Minibinder design against an OmpR family response regulator

The target is a Bacteroidota DNA-binding response regulator of the OmpR family, containing REC and winged-helix domains.

Target sequence: MKTLLIAENNSDFAYVVEWHFQQKGMRVFTAASGKKALELYHTHSPNIVLLDISLDDDIDGKEVARRIRAKDKYTPILFMSGESKSPADVVEGFDIGCNFFLKKPVTIEEIEAHINTLQNTKSSQLVYKISGVIFNTENRTLSFDGKTEYLTEKETKVLQILADYLNNVVELQTILDNVWNGELSEESLRNNISSLRKKLASANLNIKTIKNKGYMLNDAG

Starting binder sequence: MLEELIEIYNELKRLYPSFSKKNKELFEGLEAVYYVFKETQPESAIRVAIMRHKRFREELRRQ

Predicted structure:
Amino acid sequence: MKTLLIAENNSDFAYVVEWHFQQKGMRVFTAASGKKALELYHTHSPNIVLLDISLDDDIDGKEVARRIRAKDKYTPILFMSGESKSPADVVEGFDIGCNFFLKKPVTIEEIEAHINTLQNTKSSQLVYKISGVIFNTENRTLSFDGKTEYLTEKETKVLQILADYLNNVVELQTILDNVWNGELSEESLRNNISSLRKKLASANLNIKTIKNKGYMLNDAG
Amino acid sequence: MLEELIEIYNELKRLYPSFSKKNKELFEGLEAVYYVFKETQPESAIRVAIMRHKRFREELRRQ
Repeated sequence: MKTLLIAENNSDFAYVVEWHFQQKGMRVFTAASGKKALELYHTHSPNIVLLDISLDDDIDGKEVARRIRAKDKYTPILFMSGESKSPADVVEGFDIGCNFFLKKPVTIEEIEAHINTLQNTKSSQLVYKISGVIFNTENRTLSFDGKTEYLTEKETKVLQILADYLNNVVELQTILDNVWNGELSEESLRNNISSLRKKLASANLNIKTIKNKGYMLNDAG
Repeated sequence: MLEELIEIYNELKRLYPSFSKKNKELFEGLEAVYYVFKETQPESAIRVAIMRHKRFREELRRQ
């Protein structure tokens, strides 16, 4: 079940967002403050985070996003703002690591369209089927040739970002930012790549090291 | 019940230009409730929408 966290101090707007996405089969957590949003994020590990920038306490939506991105570069974050924002403010949102920036007034249909785009990409990519390998990110498995290999959380996140860019280089820092929240963990990344290579050893799917750039998942044999 | 929701929404919408900035922002949420629930029309949702619009009207009157 897909999980949405919404941080929004307008209780009527939060209610209708919660109601709407529950009707679509999502589990929804609602926070009226940045502090509560961080609590719910850490407790429930949502698949998507929707943040109003203008929350009513010492921790606004930008600070919530910064704290999430300190450890988690992967979970999609959508900002909402009721104020007219300069191009510099939009750039700041993307520098913090948000995926989309929505101007209020925003309709539920607009929010749904962005979430569906992210969920259709993630939903159609909850299970990757590449060259006879079935990679299931939900249960953290690789299946091919009648056998199943189990992955750690980090191995799953690393392989997923490589699979999202199949046959294209993913730069080292992009992987570190998205999987290790920008912390310097090159040794951890190398260990996860080595483990993934072993688990993929007989498959027609391999992880290539691209000197001085990063890694690429390649299906060309 | 849909007629009651439409009536209270239209009453509030006519007053909207005179709302404070804060009340305009609060009404944005009610407007989202109105548009979603008038389309879906389950009786329980319309009843909740009416209640929320009435609550906002009462808060305005206290101001």

All structures and binding effects described here are inferred by computation rather than observed.

1. The replacement E28M, in the binder's second helix, is predicted to improve binding. Both the old glutamate and the new methionine rest against target Pro105. The partner is unchanged, so the likely gain is chemical: a nonpolar side chain suits the proline ring better than a charged one. This variant becomes the parent sequence, the best design so far and the basis for the next round.

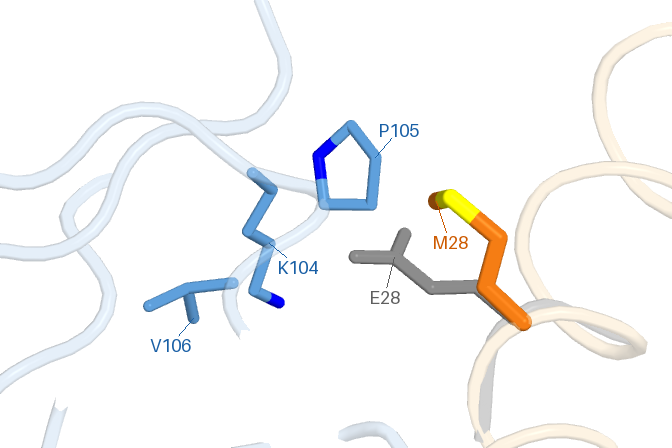
E28M, with the old side chain in gray, the new one in orange, and target Lys104, Pro105 and Val106 in blue. Dashes in these pictures mark polar contacts in a single prediction; the description keeps to bonds found in a majority of the models.

2. With V36Y, also in helix 2, the design comes out ahead in the prediction. Valine touches target Val16, Trp19 and Ile108. Tyrosine keeps the first two and exchanges Ile108 for target His20, with which it also forms a hydrogen bond. A longer aromatic side chain with a polar tip seems to suit this partly polar patch. Tyr36 joins the parent sequence.

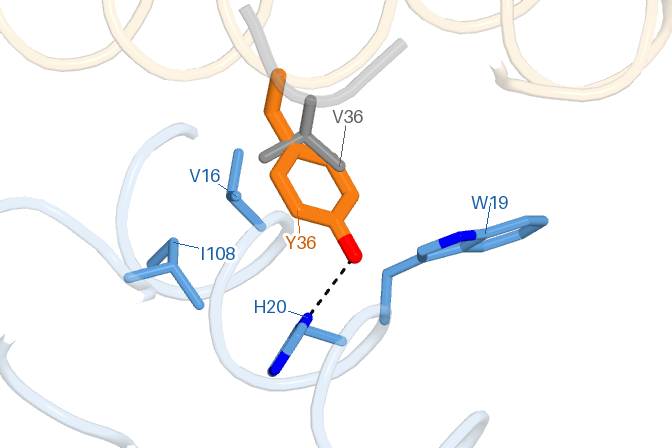
V36Y among target Val16, Trp19, His20 and Ile108.

3. Together, G29I, V33I, Y36H and F37W are far inferior by the score. In the parent sequence, these helix 2 positions face target residues from Asn10 to His20. The variant cannot be placed reliably on the target, so its contacts are unknown. Crowding by the larger side chains or loss of the tyrosine could be responsible, and the set is dropped.

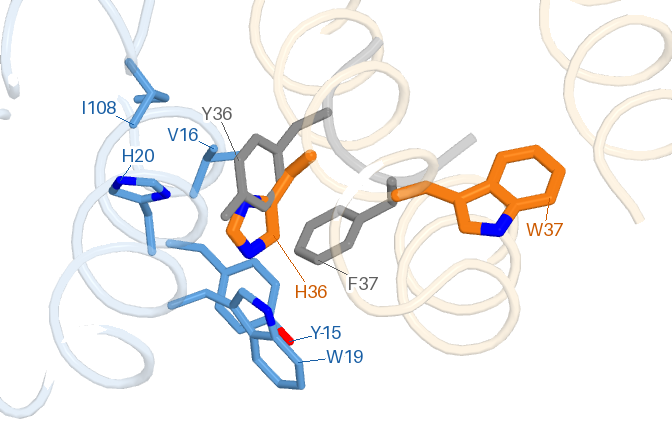
Y36H and F37W overlaid on the parent's pose, with target Tyr15, Val16, Trp19, His20 and Ile108.

4. Y36A is predicted to impair binding severely. Alanine only grazes target Val16, giving up the tyrosine's contacts with target Trp19 and His20, hydrogen bond included. Binder Gln41 now leans on that tryptophan, but apparently cannot make up for the missing ring. Tyr36 stays.

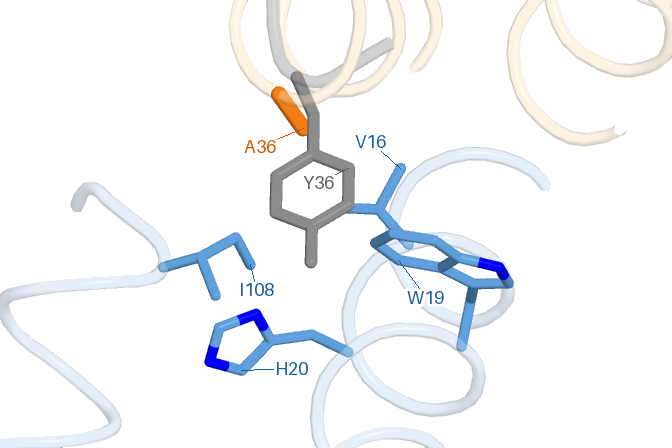
Y36A with target Val16, Trp19, His20 and Ile108.

5. The A45P variant, altered in helix 3, is expected to be a weaker binder. Either residue contacts target Trp19. Elsewhere, binder Met28 settles against target Pro105, while binder Glu25 comes near the like-charged target Glu83. That repulsion, or proline's constraint on the backbone, may explain the cost. Alanine is retained.

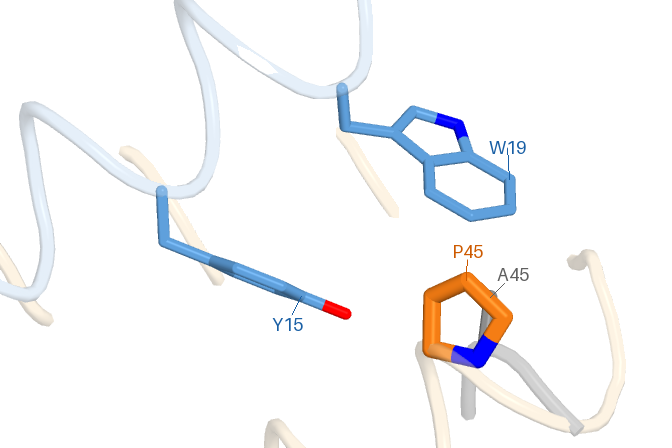
A45P beside target Tyr15 and Trp19.

6. F37A, in helix 2, comes out far behind in the prediction. Phenylalanine lies against target Tyr15 and Trp19, whereas alanine finds no lasting partner. The contact between binder Leu30 and target Asp12 also disappears, suggesting that the aromatic cluster helps seat the wider helix. The parent sequence keeps Phe37.

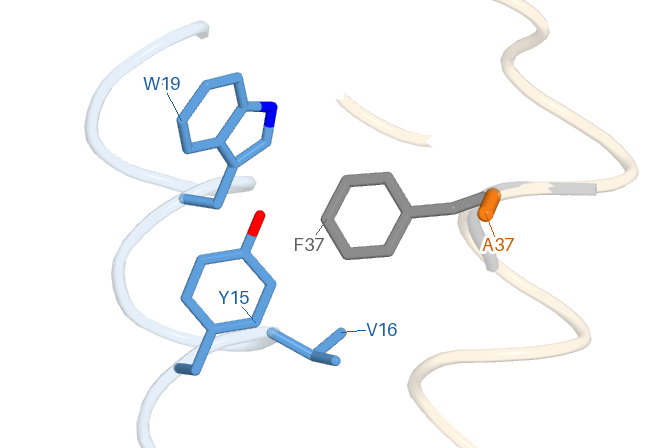
F37A facing target Tyr15, Val16 and Trp19.

7. This round combines L26E, G29S, L30E and V33A, and the variant is predicted to bind much worse. In the parent's second helix, Leu30 and Val33 contact target Asp12, Val33 also meets target Val16, and Leu26 and Gly29 brush the surface nearby. No dependable bound structure emerges for the variant. New negative charges near an aspartate are a plausible cause, though the replacements cannot be judged separately here. None is kept.

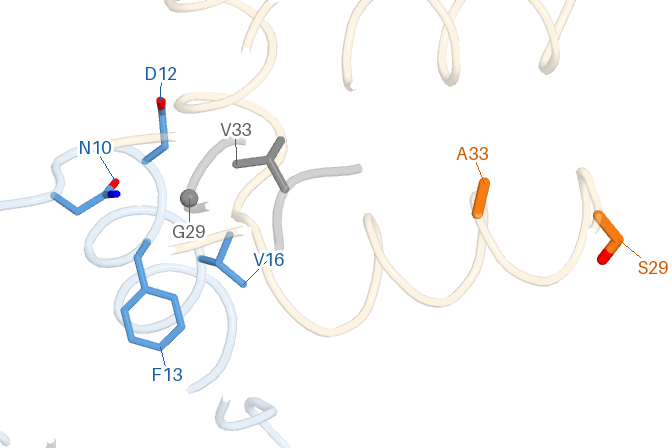
V33A and G29S superimposed on the parent's pose, near target Asn10, Asp12, Phe13 and Val16.

8. By the score, Y36Q is greatly inferior to the parent sequence. Tyrosine spans target Val16, Trp19 and His20, while with glutamine the binder's placement becomes uncertain. Glutamine can form hydrogen bonds, so that ability alone seems insufficient without the broad ring. Tyr36 remains.

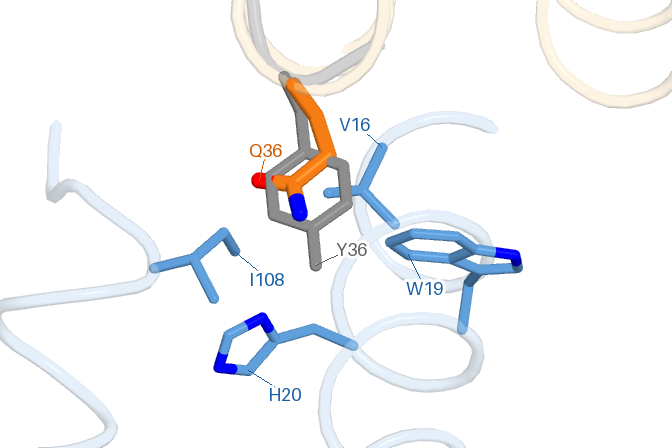
Y36Q alongside target Val16, Trp19, His20 and Ile108.

9. Q41M, in the binder's loop between helices 2 and 3, is predicted to impair binding. Glutamine only skims target Trp19, and methionine makes fuller contact with it. That looks chemically favorable, so the contacts do not explain the result. The replacement is set aside.

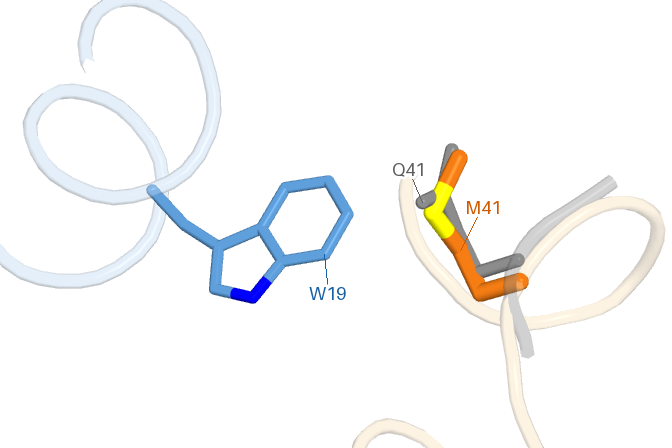
Q41M next to target Trp19.

10. With R52Y, in helix 3, the design is expected to be a much weaker binder. Arginine forms a salt bridge with target Asp12 and lies along target Tyr15. The variant has no trustworthy modelled position, but a neutral tyrosine cannot supply the charge pairing, which probably accounts for the loss. Arg52 is retained.

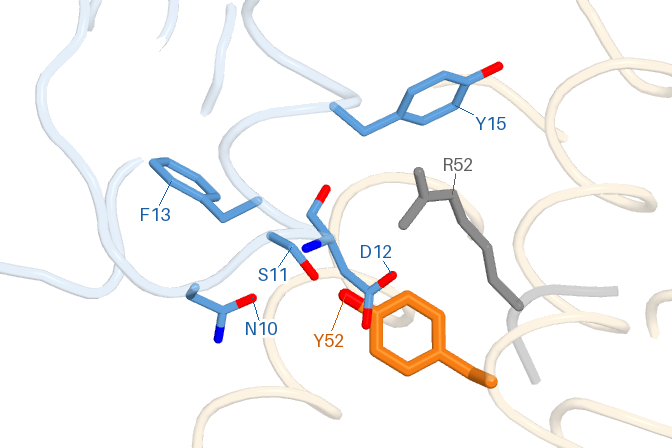
R52Y overlaid on the parent's pose, with target Asn10, Ser11, Asp12, Phe13 and Tyr15.

11. V33M, in helix 2, is predicted to improve binding greatly. Methionine preserves valine's contacts with target Asp12 and Val16 and extends to target Tyr15. Binder Arg52 also gains a hydrogen bond to the backbone of target Ser11 and fits more closely against Asp12. The long, flexible side chain probably fills space that the short, branched valine leaves open. Met33 enters the parent sequence.

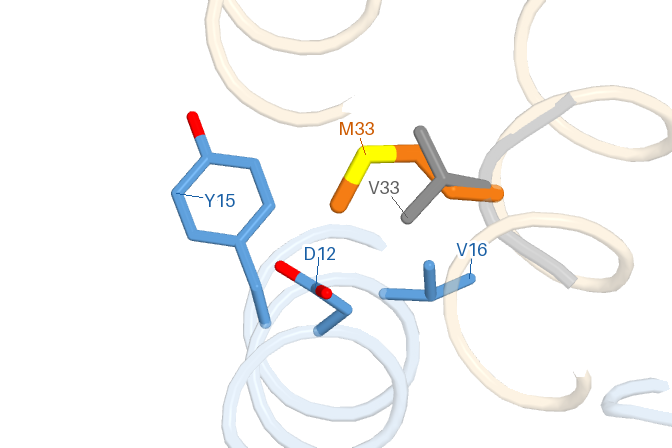
V33M among target Asp12, Tyr15 and Val16.

12. The helix 2 replacement L26K comes out about level in the prediction. Leucine hardly reaches target Asn10, whereas the lysine residue makes a backbone hydrogen bond with it. Meanwhile, binder Gln41 loses a hydrogen bond to target Trp19, and binder Arg52 loses its close fit against target Asp12. These changes may cancel or may simply matter little. Leu26 stays.

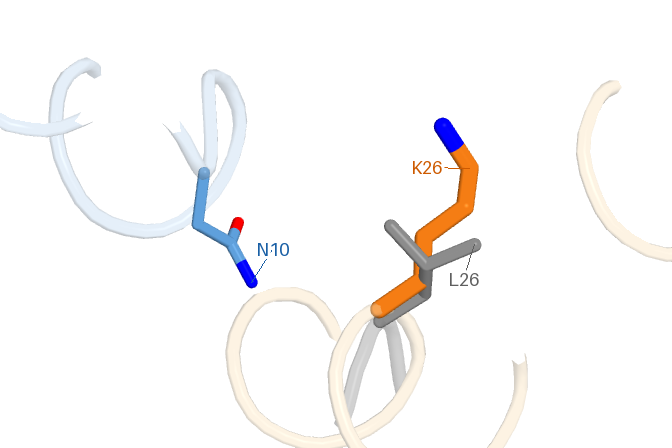
L26K near target Asn10.

13. S44E, early in helix 3, leaves predicted binding essentially unchanged. Serine and glutamate both make only glancing contact with target Trp19, and binder Gln41 again loses its hydrogen bond to that residue. This peripheral position appears tolerant, and the parent sequence stands.

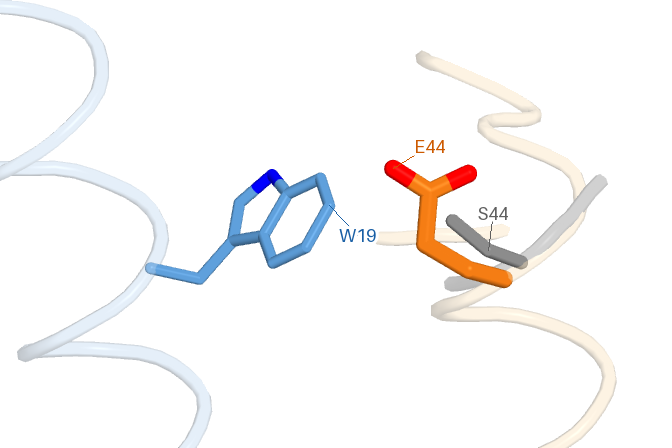
S44E beside target Trp19.

14. On its own, L30E is far inferior by the score. Leucine sits against target Asp12, and the glutamate variant yields no reliable complex. The likely reason is that a nonpolar contact gives way to repulsion between two carboxylates. This replacement could have been enough to cause the loss in round 7, although the others there may also be harmful. Leu30 is kept.

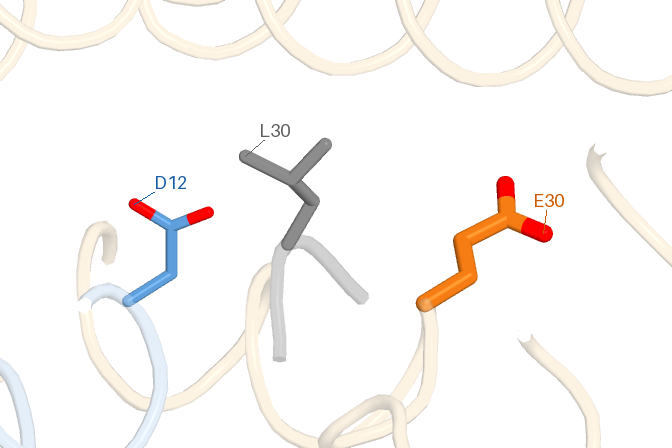
L30E superimposed on the parent's pose, next to target Asp12.

15. The Y36M variant is predicted to bind far worse. In the current parent sequence, tyrosine contacts target Val16, Trp19, His20 and Ile108. Methionine keeps all but Trp19 and lacks the hydrogen bond to His20; binder Gln41 also loses its bond to Trp19. Taken with the valine, alanine and glutamine variants, this suggests that the site favors a ring and a polar tip together. Tyr36 is carried forward.

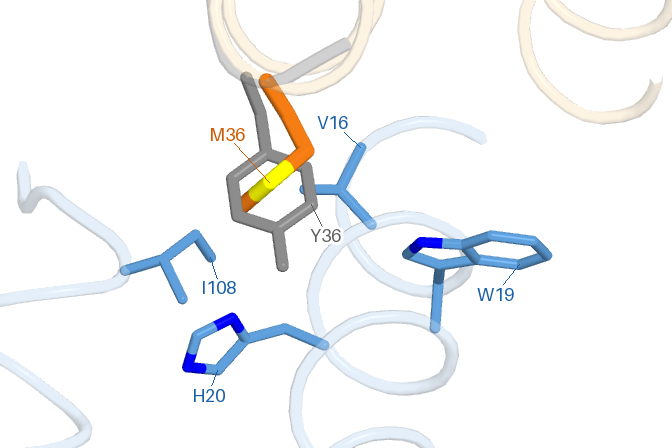
Y36M with target Val16, Trp19, His20 and Ile108.

16. The combination of Y16E, E39K, S44E and A45G is superior by the score. Binder position 16, in helix 1, has no persistent target contact before or after. In helix 2, Lys39 forms a salt bridge with target Glu109, where the old glutamate had no steady partner. In helix 3, Glu44 now rests on target Trp19, while Gly45 largely gives up alanine's contact with it. Binder Gln41 loses its hydrogen bond to Trp19, and binder Arg52 loses its bond to target Ser11 and its close fit against target Asp12, though their salt bridge persists. The new charge pair is a plausible contributor, but only S44E has been tried alone, with a neutral result, so no single replacement can be credited. All four are kept.

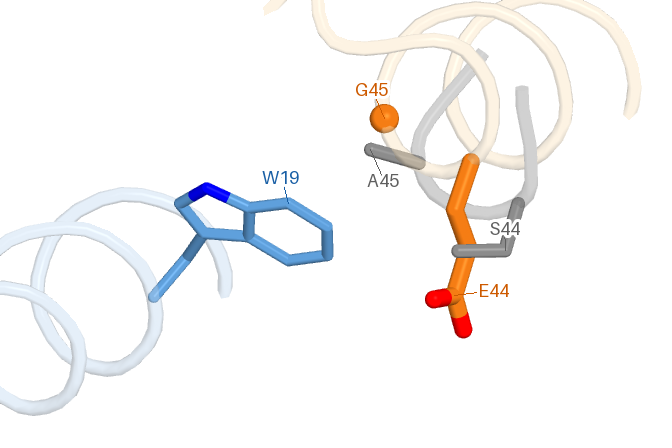
S44E and A45G around target Trp19.

The best design overall comes from round 16. It carries Y16E, E28M, V33M, V36Y, E39K, S44E and A45G, and is expected to be a far stronger binder than the starting sequence, with a confidently modelled interface.

Final binder sequence: MLEELIEIYNELKRLEPSFSKKNKELFMGLEAMYYYFKKTQPEEGIRVAIMRHKRFREELRRQ

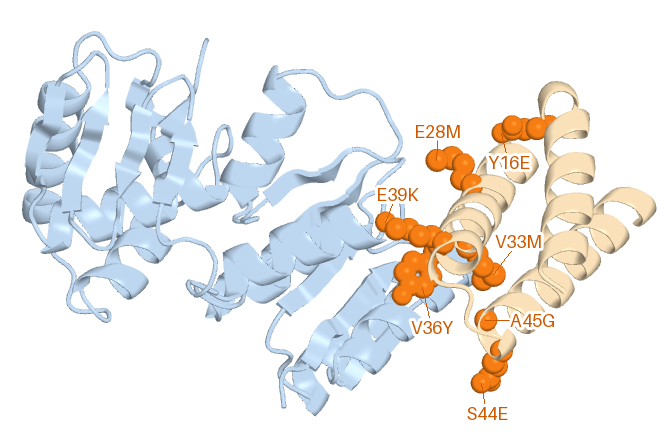
The whole final complex, with the target in pale blue, the binder in pale orange and the side chains that differ from the start as orange spheres.

Against this target, the predictions favor a second helix that presents large nonpolar and aromatic side chains. On the binder, that means methionine at 28 for target Pro105, methionine at 33 to reach target Tyr15 and Val16, and phenylalanine at 37 for target Tyr15 and Trp19. At 36 they favor tyrosine, which both meets target Trp19 and hydrogen bonds to target His20. Target Asp12 is best served by binder Leu30 and the positive Arg52. A lysine at 39 opposite target Glu109 has support only as part of a group.

The predictions argue against an acid at binder position 30, removal of the rings at 36 or 37, loss of the arginine at 52, and proline at 45. Added contact at the margins is no guarantee of a gain: lysine at 26 makes little computed difference, and methionine at 41 is predicted to bind worse.